The target is the minor tail protein of Getseptimavirus.

Target sequence: MTDYAQLAKDIVEATLLGGVDPDMRDDMRDELMSEMYISPNGIMWYNYSATGAIVRFWEHNGRGYANSLGMGSDGARHQFDRPLNALDCAAWAAEHMC

Starting nanobody, numbered sequentially like the target: QVQLVESGGGLVQAGGSLRLSCAASGLTYPIKNSGWFRQAPGKEREFVAAIFLSRTTKYADSVKGRFTISRDNSKNTQYLQMNSLKPEDTAVYYCAASTKLVLRNLYDFDYWGQGTQVTVSS

Predicted structure:
């Protein structure tokens, strides 16, 4: 149903375009992808923030959801008004990094 | 407060070797990326080597095959093994570290050491 593997790749590309100079994008793509964990139940993104907080994205009944969990998390939870897309996920992850 | 302290610099003959160390203290969060830079008199600071969270390494072309970056997370220490040294390697060497995963560019490190002099005589 939801292609979380492709979504994870697209989230990383959106993140790179939003904040990484072109000459570093290949290196940072590899680092960001190595910390993505993908399952039929969604995406978990480790080590994104300095604090070790984990960001999670998943879909349910045609809507996207996100939360922050783990050590150093701000405990944020969010329900999008649409299915997940890469730009929403990248922006949400960036906002909830410490 | 975070401090990075370099050691292992000195005077060495061309063709010789040196091993630089950099110890980090005062960390609130784990180091994710580590780097070494150098600055020769009258020149801008330049990138030498980096090791990222995944252990992938990156080197300046001028040092590839001669220098090796490594780190020991249990000691919060990073190293630069410098072999086949040349007079043009003479510089002050700085260690750098980042607790954030994403670097905007090669110089986007959070913390920097005060430097250690390496002098390679011909």
């Amino acid at each position: 149903m939801t292609d979380y593997a492709q979504l994870a790749k697209d989230i990383v590309e959106a993140t790179l375009l939003g904040g990484v100079d072109p000459d570093m994008r290949d290196d940072m793509r590899d680092e960001l992808m190595s910390e993505m964990y993908i399952s039929p139940n969604g995406i978990m993104w480790y080590n994104y923030s300095a604090t070790g907080a984990i960001v999670r994205f998943w879909e349910h009944n045609g809507r996207g959801y996100a939360n922050s969990l783990g050590m150093g998390s701000d405990g944020a939870r969010h329900q999008f008004d649409r299915p997940l897309n890469a730009l929403d996920c990248a922006a949400w992850a960036a906002e909830h990094m410490c | 407060q975070v401090q990075l302290v370099e050691s292992g610099g000195g005077l060495v003959q061309a063709g010789g070797s040196l091993r630089l160390s950099c110890a980090a203290s005062g960390l609130t969060y784990p180091i994710k990326n580590s780097g070494w830079f150098r600055q020769a008199p009258g020149k801008e600071r330049e990138f030498v080597a980096a090791i990222f969270l995944s252990r992938t390494t990156k080197y300046a072309d001028s040092v590839k095959g001669r220098f090796t970056i490594s780190r020991d997370n249990s000691k919060n220490t990073q190293y630069l093994q410098m072999n086949s040294l040349k007079p043009e390697d003479t510089a002050v060497y700085y260690c750098a570290a980042s607790t954030k995963l994403v670097l905007r560019n090669l110089y986007d490190f959070d913390y920097w050491g005060q430097g250690t002099q390496v002098t390679v005589s011909s």

All structures and binding effects here are model predictions, and experiments might show something different.

The first mutant carries L53→G and S54→Y in the binder's CDR2, with T99→R and L106→E in CDR3. L53 lies against target E35 and N47, S54 hydrogen-bonds to target E31, T99 grazes target A50, and L106 rests on target M24. Predicted binding is weaker than for the starting design. The pose shifts, G53 and E106 hardly reach the target, R99 has no stable partner, and Y54 keeps only a backbone bond to E31. Binder K32 gains a salt bridge to E35, but binder K58 loses its own to target D27. Giving up both leucines probably costs nonpolar contact.

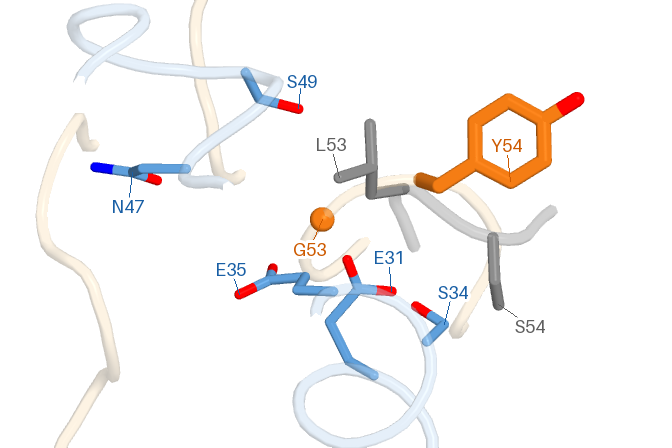
L53→G and S54→Y near target E31, E35, N47 and S49, with old side chains gray, new ones orange and target residues blue. Dashes in these pictures mark polar contacts in a single prediction; the text follows the consensus of the predictions, so the two can differ.

Y29→F and N105→S go into the starting design together. Y29, in CDR1, sits on target A50 and T51, while N105, in CDR3, skims target D21 and M24. The predicted effect is negative. Both new residues touch the same partners as before, so the contacts leave the decline unexplained.

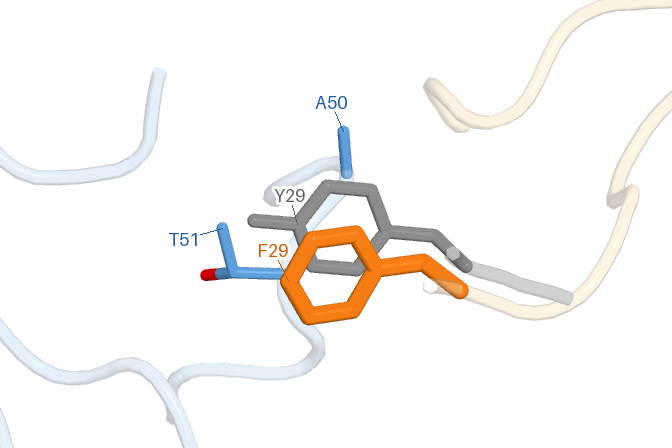
Y29→F beside target A50 and T51.

F52→L and L53→R alter neighboring CDR2 positions. F52 covers target D27, M28 and E31, and L53 meets E35 and N47 while its backbone bonds to E31. The pair is predicted to be severely damaging, and the binder cannot be placed reliably. Arginine might seem suited to these acidic residues, but any attraction may fail to make up for losing the ring and the compact nonpolar neighbor.

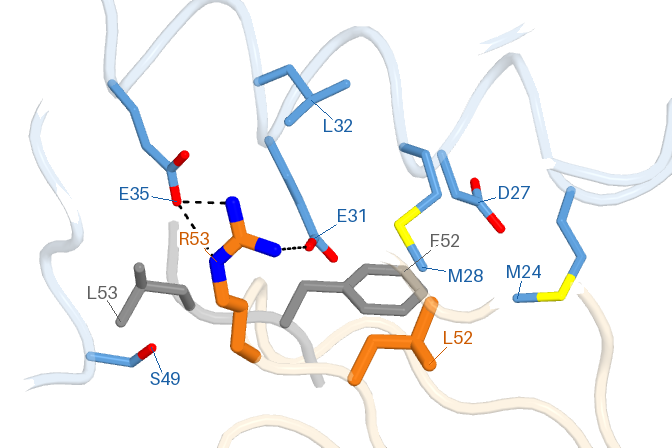
F52→L and L53→R with target M24, D27, M28, E31 and E35.

In CDR3, L101→P and L103→E replace leucines that touch target E31, L32 and N47, and target M24, respectively. Predicted binding is much weaker, with no dependable pose. Proline may distort the loop, and glutamate brings negative charge toward an already acidic surface.

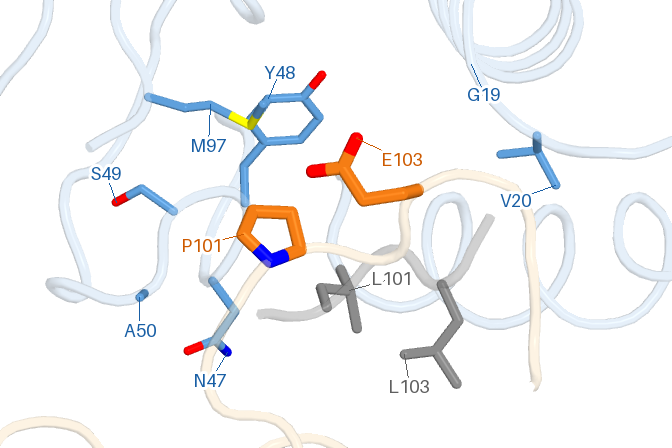
L101→P and L103→E, overlaid on the earlier pose, near target V20, N47 and Y48.

The next mutant combines F52→L with L101→V, changing the ring over target D27, M28 and E31 and the leucine against target E31, L32 and N47. The predicted effect is strongly negative. L52 no longer reaches D27, and V101 touches only target N47 and Y48, although binder N105 gains a hydrogen bond to target D21. Both replacements are hydrophobic but smaller, suggesting that size matters as well as greasiness.

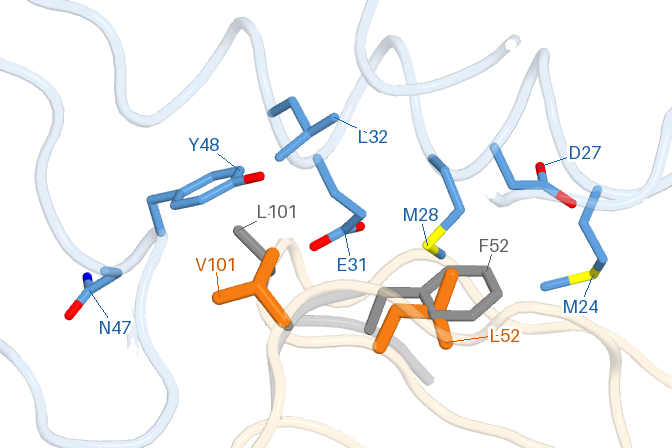
F52→L and L101→V among target D27, M28, E31, L32, N47 and Y48.

Y29→L, F52→I, T56→S and L103→R span all three loops. Y29 contacts target A50 and T51, F52 covers target D27, M28 and E31, T56 brushes E31, and L103 touches target M24. The set is predicted to be very damaging, and its placement is uncertain. Losing two aromatic rings and putting a charge beside a methionine could each contribute.

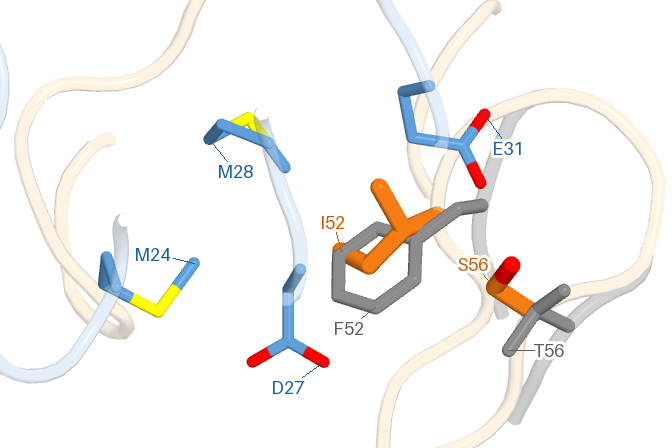
F52→I and T56→S, superimposed on the earlier pose, with target M24, D27, M28 and E31.

Another mutant has Y29→F, F52→W, L53→F and V102→L. Y29 lies on target A50 and T51, F52 on D27, M28 and E31, L53 on E35 and N47, and V102 on L32 alone. The combination is predicted to be advantageous and becomes the best design so far, with all four replacements carried forward. F29 and F53 keep the old partners, W52 extends to target M24, and L102 now reaches target V20, M28, L32 and Y48. Binder N105 also settles against target D21. Fuller coverage of the hydrophobic surface around M28 is a likely reason, though no replacement is isolated.

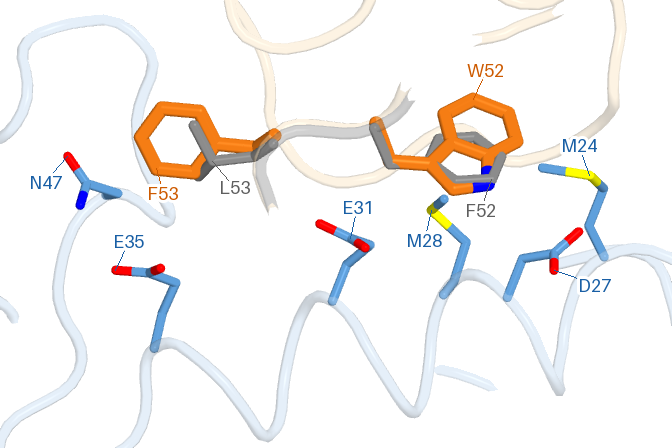
F52→W and L53→F against target M24, D27, M28, E31, E35 and N47.

That design now receives F29→M and L102→Q. F29 rests on target A50 and T51, and L102 fills the space among target V20, M28, L32 and Y48. Predicted binding is far weaker. M29 holds the same partners, but Q102 retains only V20, and binder R104 loses contact with target G19. A polar amide probably suits this largely nonpolar pocket poorly.

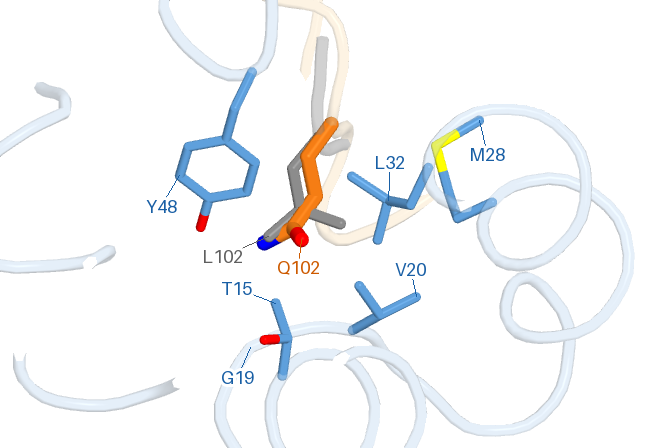
L102→Q amid target V20, M28, L32 and Y48.

F29→Y and N33→H both lie in CDR1, where F29 touches target A50 and T51 and N33 has no consistent partner. Predicted binding is stronger, so this mutant, with both replacements, is now the best design so far. Y29 keeps the same contacts, and H33 reaches target E31. Binder L103 gains contact with target M24 and M28, while binder K32 loses a hydrogen bond to the backbone of target S49. The histidine ring may help by filling space beside E31, though the restored tyrosine could share the credit.

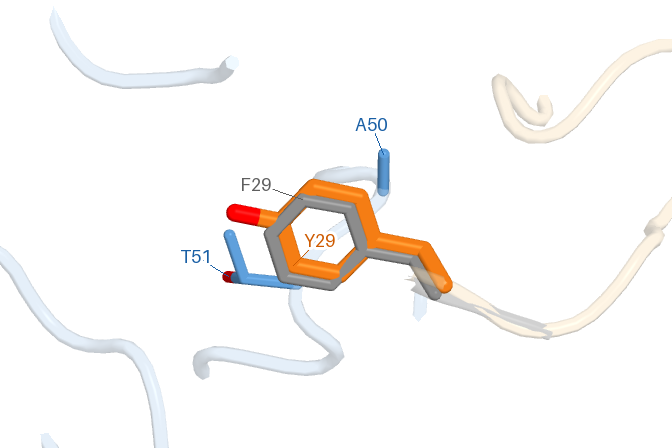
F29→Y next to target A50 and T51.

Y29→R, P30→R, T99→V and L102→K are made on this new background. Y29 sits on target A50 and T51, P30 and T99 only graze A50, and L102 occupies the pocket of target V20, M28, L32 and Y48. The predicted effect is negative. R29 keeps both partners, R30 finds none, V99 leans on A50, and K102 loses only M28. Lysine's hydrocarbon stem may partly imitate leucine, but its charge is probably unwelcome there.

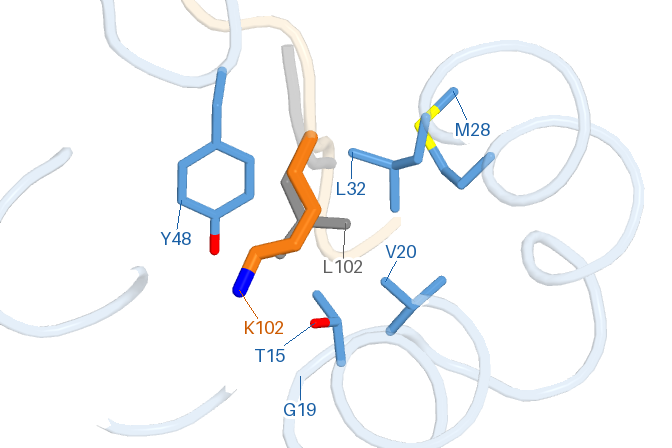
L102→K with target V20, M28, L32 and Y48.

F53→Y, L101→H, L102→F and L106→F all bring in new rings. In the best design so far, F53 meets target E35 and N47, L101 touches E31, L32, E35, N47 and Y48, L102 fills the pocket by V20 and M28, and L106 rests on M24. This mutant is predicted to be highly damaging. H101 turns toward target W45 and M97 and hydrogen-bonds to E35, leaving E31 and Y48, while Y53 trades E35 and N47 for Y48. F102 adds target T15 and G19 but loses Y48, and F106 adds target D23. The rings may force a poorer fit despite their new contacts.

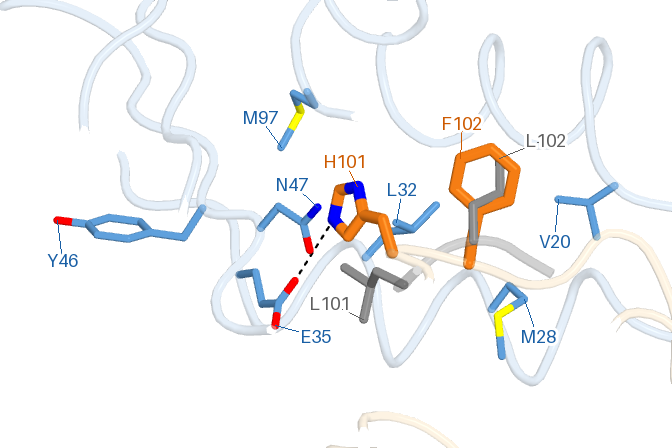
L101→H and L102→F near target V20, M28, L32, E35, N47 and M97.

L102→P and L103→Y change adjacent CDR3 residues, the first nestled among target V20, M28, L32 and Y48 and the second against target M24 and M28. Predicted binding falls sharply, and no convincing complex emerges. Proline could reshape the loop while underfilling the pocket, and tyrosine may crowd the methionines.

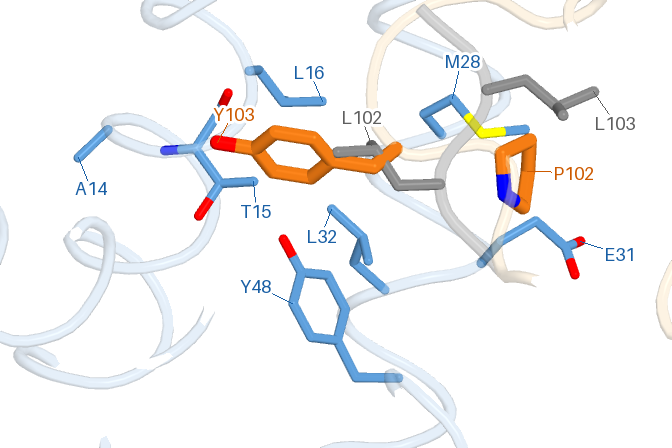
L102→P and L103→Y, laid onto the earlier pose, with target T15, M28, L32 and Y48.

The next replacements are Y29→T, K58→T, L101→V and L103→W. Y29 touches target A50 and T51, K58 forms the salt bridge with target D27, L101 sits between target L32 and N47, and L103 contacts target M24 and M28. The predicted effect is heavily negative, and the binder's position is unreliable. Threonine cannot make the salt bridge, and shortening 101 while enlarging 103 probably spoils the fit of CDR3.

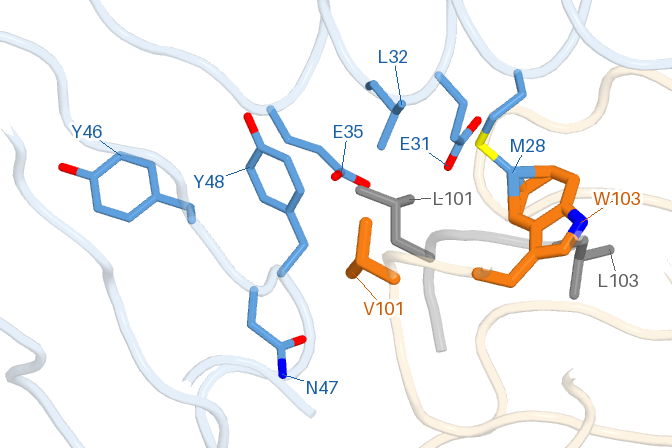
L101→V and L103→W near target M28, E31, L32, N47 and Y48.

P30→I, F53→Y, L101→I and R104→S come together. P30 brushes target A50, F53 lies on target E35 and N47, and L101 touches those two plus E31, L32 and Y48. R104 contacts target G19 and makes a backbone-to-backbone hydrogen bond with target D21. Predicted binding is weaker. I30 still only brushes A50 and S104 keeps the backbone bond, but Y53 merely grazes E31, I101 retains just E31 and Y48, and binder L102 loses Y48. Isoleucine branches closer to the backbone than leucine, so shape may matter here even at equal size.

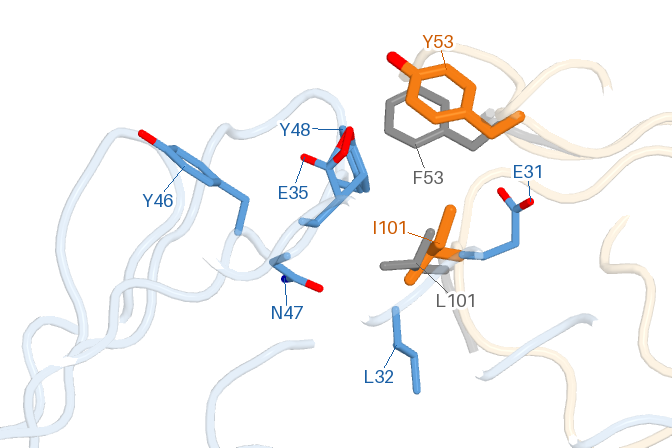
F53→Y and L101→I with target E31, L32, E35, N47 and Y48.

A further mutant has P30→W, W52→Y, K58→N and L102→Q. P30 skims target A50, W52 spans target M24, D27, M28 and E31, K58 pairs with D27, and L102 fills the pocket by target V20 and L32. It is predicted to be severely damaging, with no trustworthy pose. A smaller ring, a lost charge pair and a polar group in the pocket may all weaken the interface.

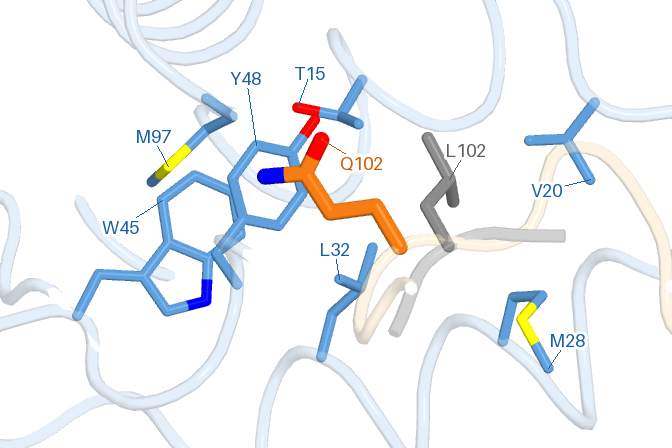
L102→Q, overlaid on the earlier pose, among target V20, M28, L32 and Y48.

S54→K and L106→V replace a serine that hydrogen-bonds to target E31 and a leucine resting on target M24. Predicted binding is much weaker, and the model cannot settle on a placement. Despite its complementary charge, lysine may be too long to reproduce serine's close bond, and valine may fall short of M24.

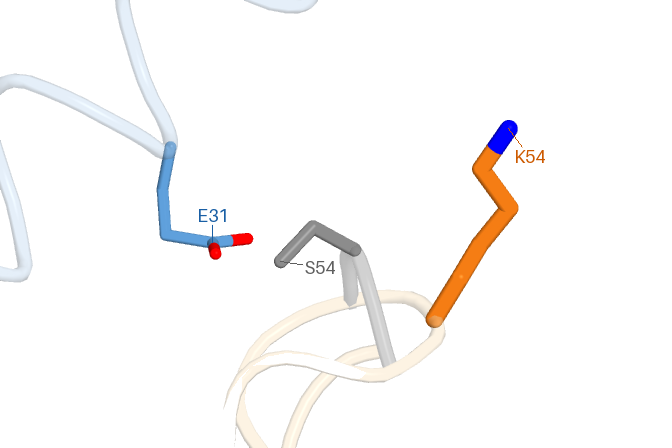
S54→K, superimposed on the earlier pose, beside target E31.

Y29→M and W52→N replace the rings over target A50 and T51 and over target M24, D27, M28 and E31. The predicted effect is strongly negative, and the pose is undetermined. Small, polar asparagine probably leaves the methionines uncovered, although the change at 29 may contribute.

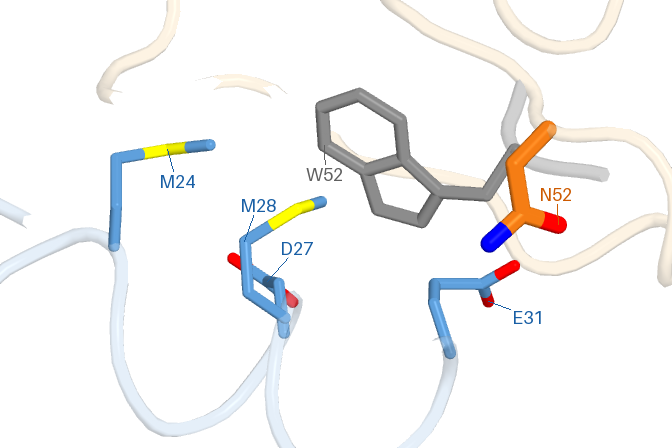
W52→N, laid onto the earlier pose, with target M24, D27, M28 and E31.

W52→F restores the starting residue over target M24, D27, M28 and E31, while L101→F enlarges the side chain against target E31, L32, E35, N47 and Y48. The pair is predicted to be very damaging. F52 keeps tryptophan's partners, but F101 leaves E31 and Y48 for target W45 and M97, and binder F53 loses E35 and N47. Histidine at 101 moved in the same way, suggesting that a ring there displaces the neighboring CDR2.

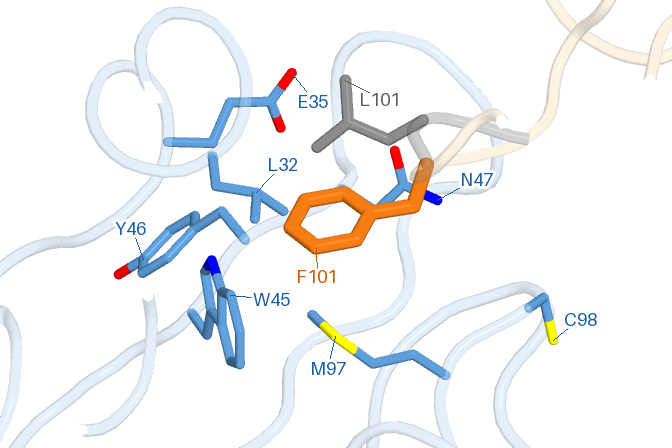
L101→F near target L32, E35, W45, N47 and M97.

L101→H and L103→W replace the leucine between target L32 and N47 and the one on target M24 and M28. Predicted binding is far weaker, and the binder has no well-defined position. Both rings may be too bulky for spaces that leucine fills closely.

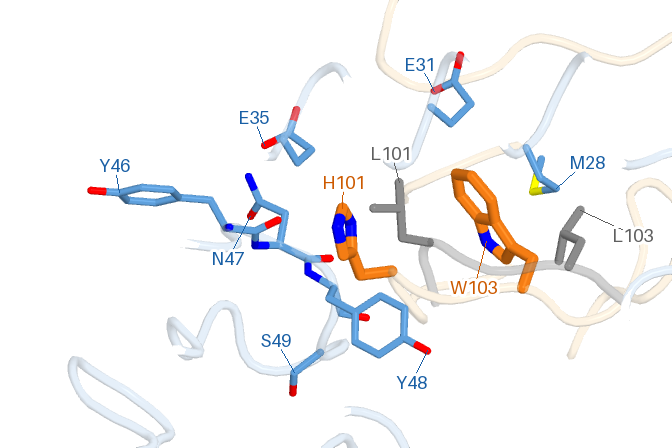
L101→H and L103→W, overlaid on the earlier pose, near target M28, E31, E35, N47 and Y48.

The best design overall carries N33→H, F52→W, L53→F and V102→L, with position 29 back at tyrosine. Its predicted binding is far stronger than the starting design's, and its interface is modelled with confidence.

Final sequence: QVQLVESGGGLVQAGGSLRLSCAASGLTYPIKHSGWFRQAPGKEREFVAAIWFSRTTKYADSVKGRFTISRDNSKNTQYLQMNSLKPEDTAVYYCAASTKLLLRNLYDFDYWGQGTQVTVSS

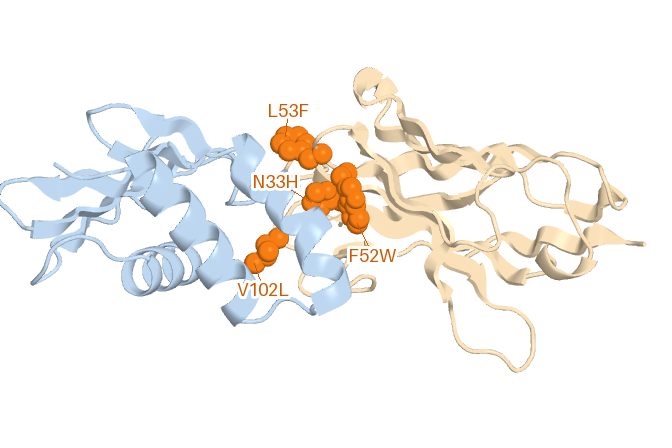
The whole final complex, with the target pale blue, the binder pale orange and side chains that differ from the start as orange spheres.

The predictions favor a binder that closely covers the target's hydrophobic surface at V20, M24, M28, L32 and Y48. That means a large aromatic at binder position 52, preferably tryptophan, and leucines at 101, 102, 103 and 106. Around this core, they favor binder F53 against target E35 and N47, binder H33 and S54 at target E31, binder K58 paired with target D27, and binder Y29 over target A50 and T51. The bond from binder 104 to target D21 uses the backbone and survives a change of side chain.

Because replacements always came in groups, preferences at single positions remain inferences. With that caution, the predictions argue against a non-aromatic residue at 52, rings or β-branched residues at 101, and proline, polar or charged residues in place of the CDR3 leucines. They also give no support to adding positive charge simply because the target is acidic.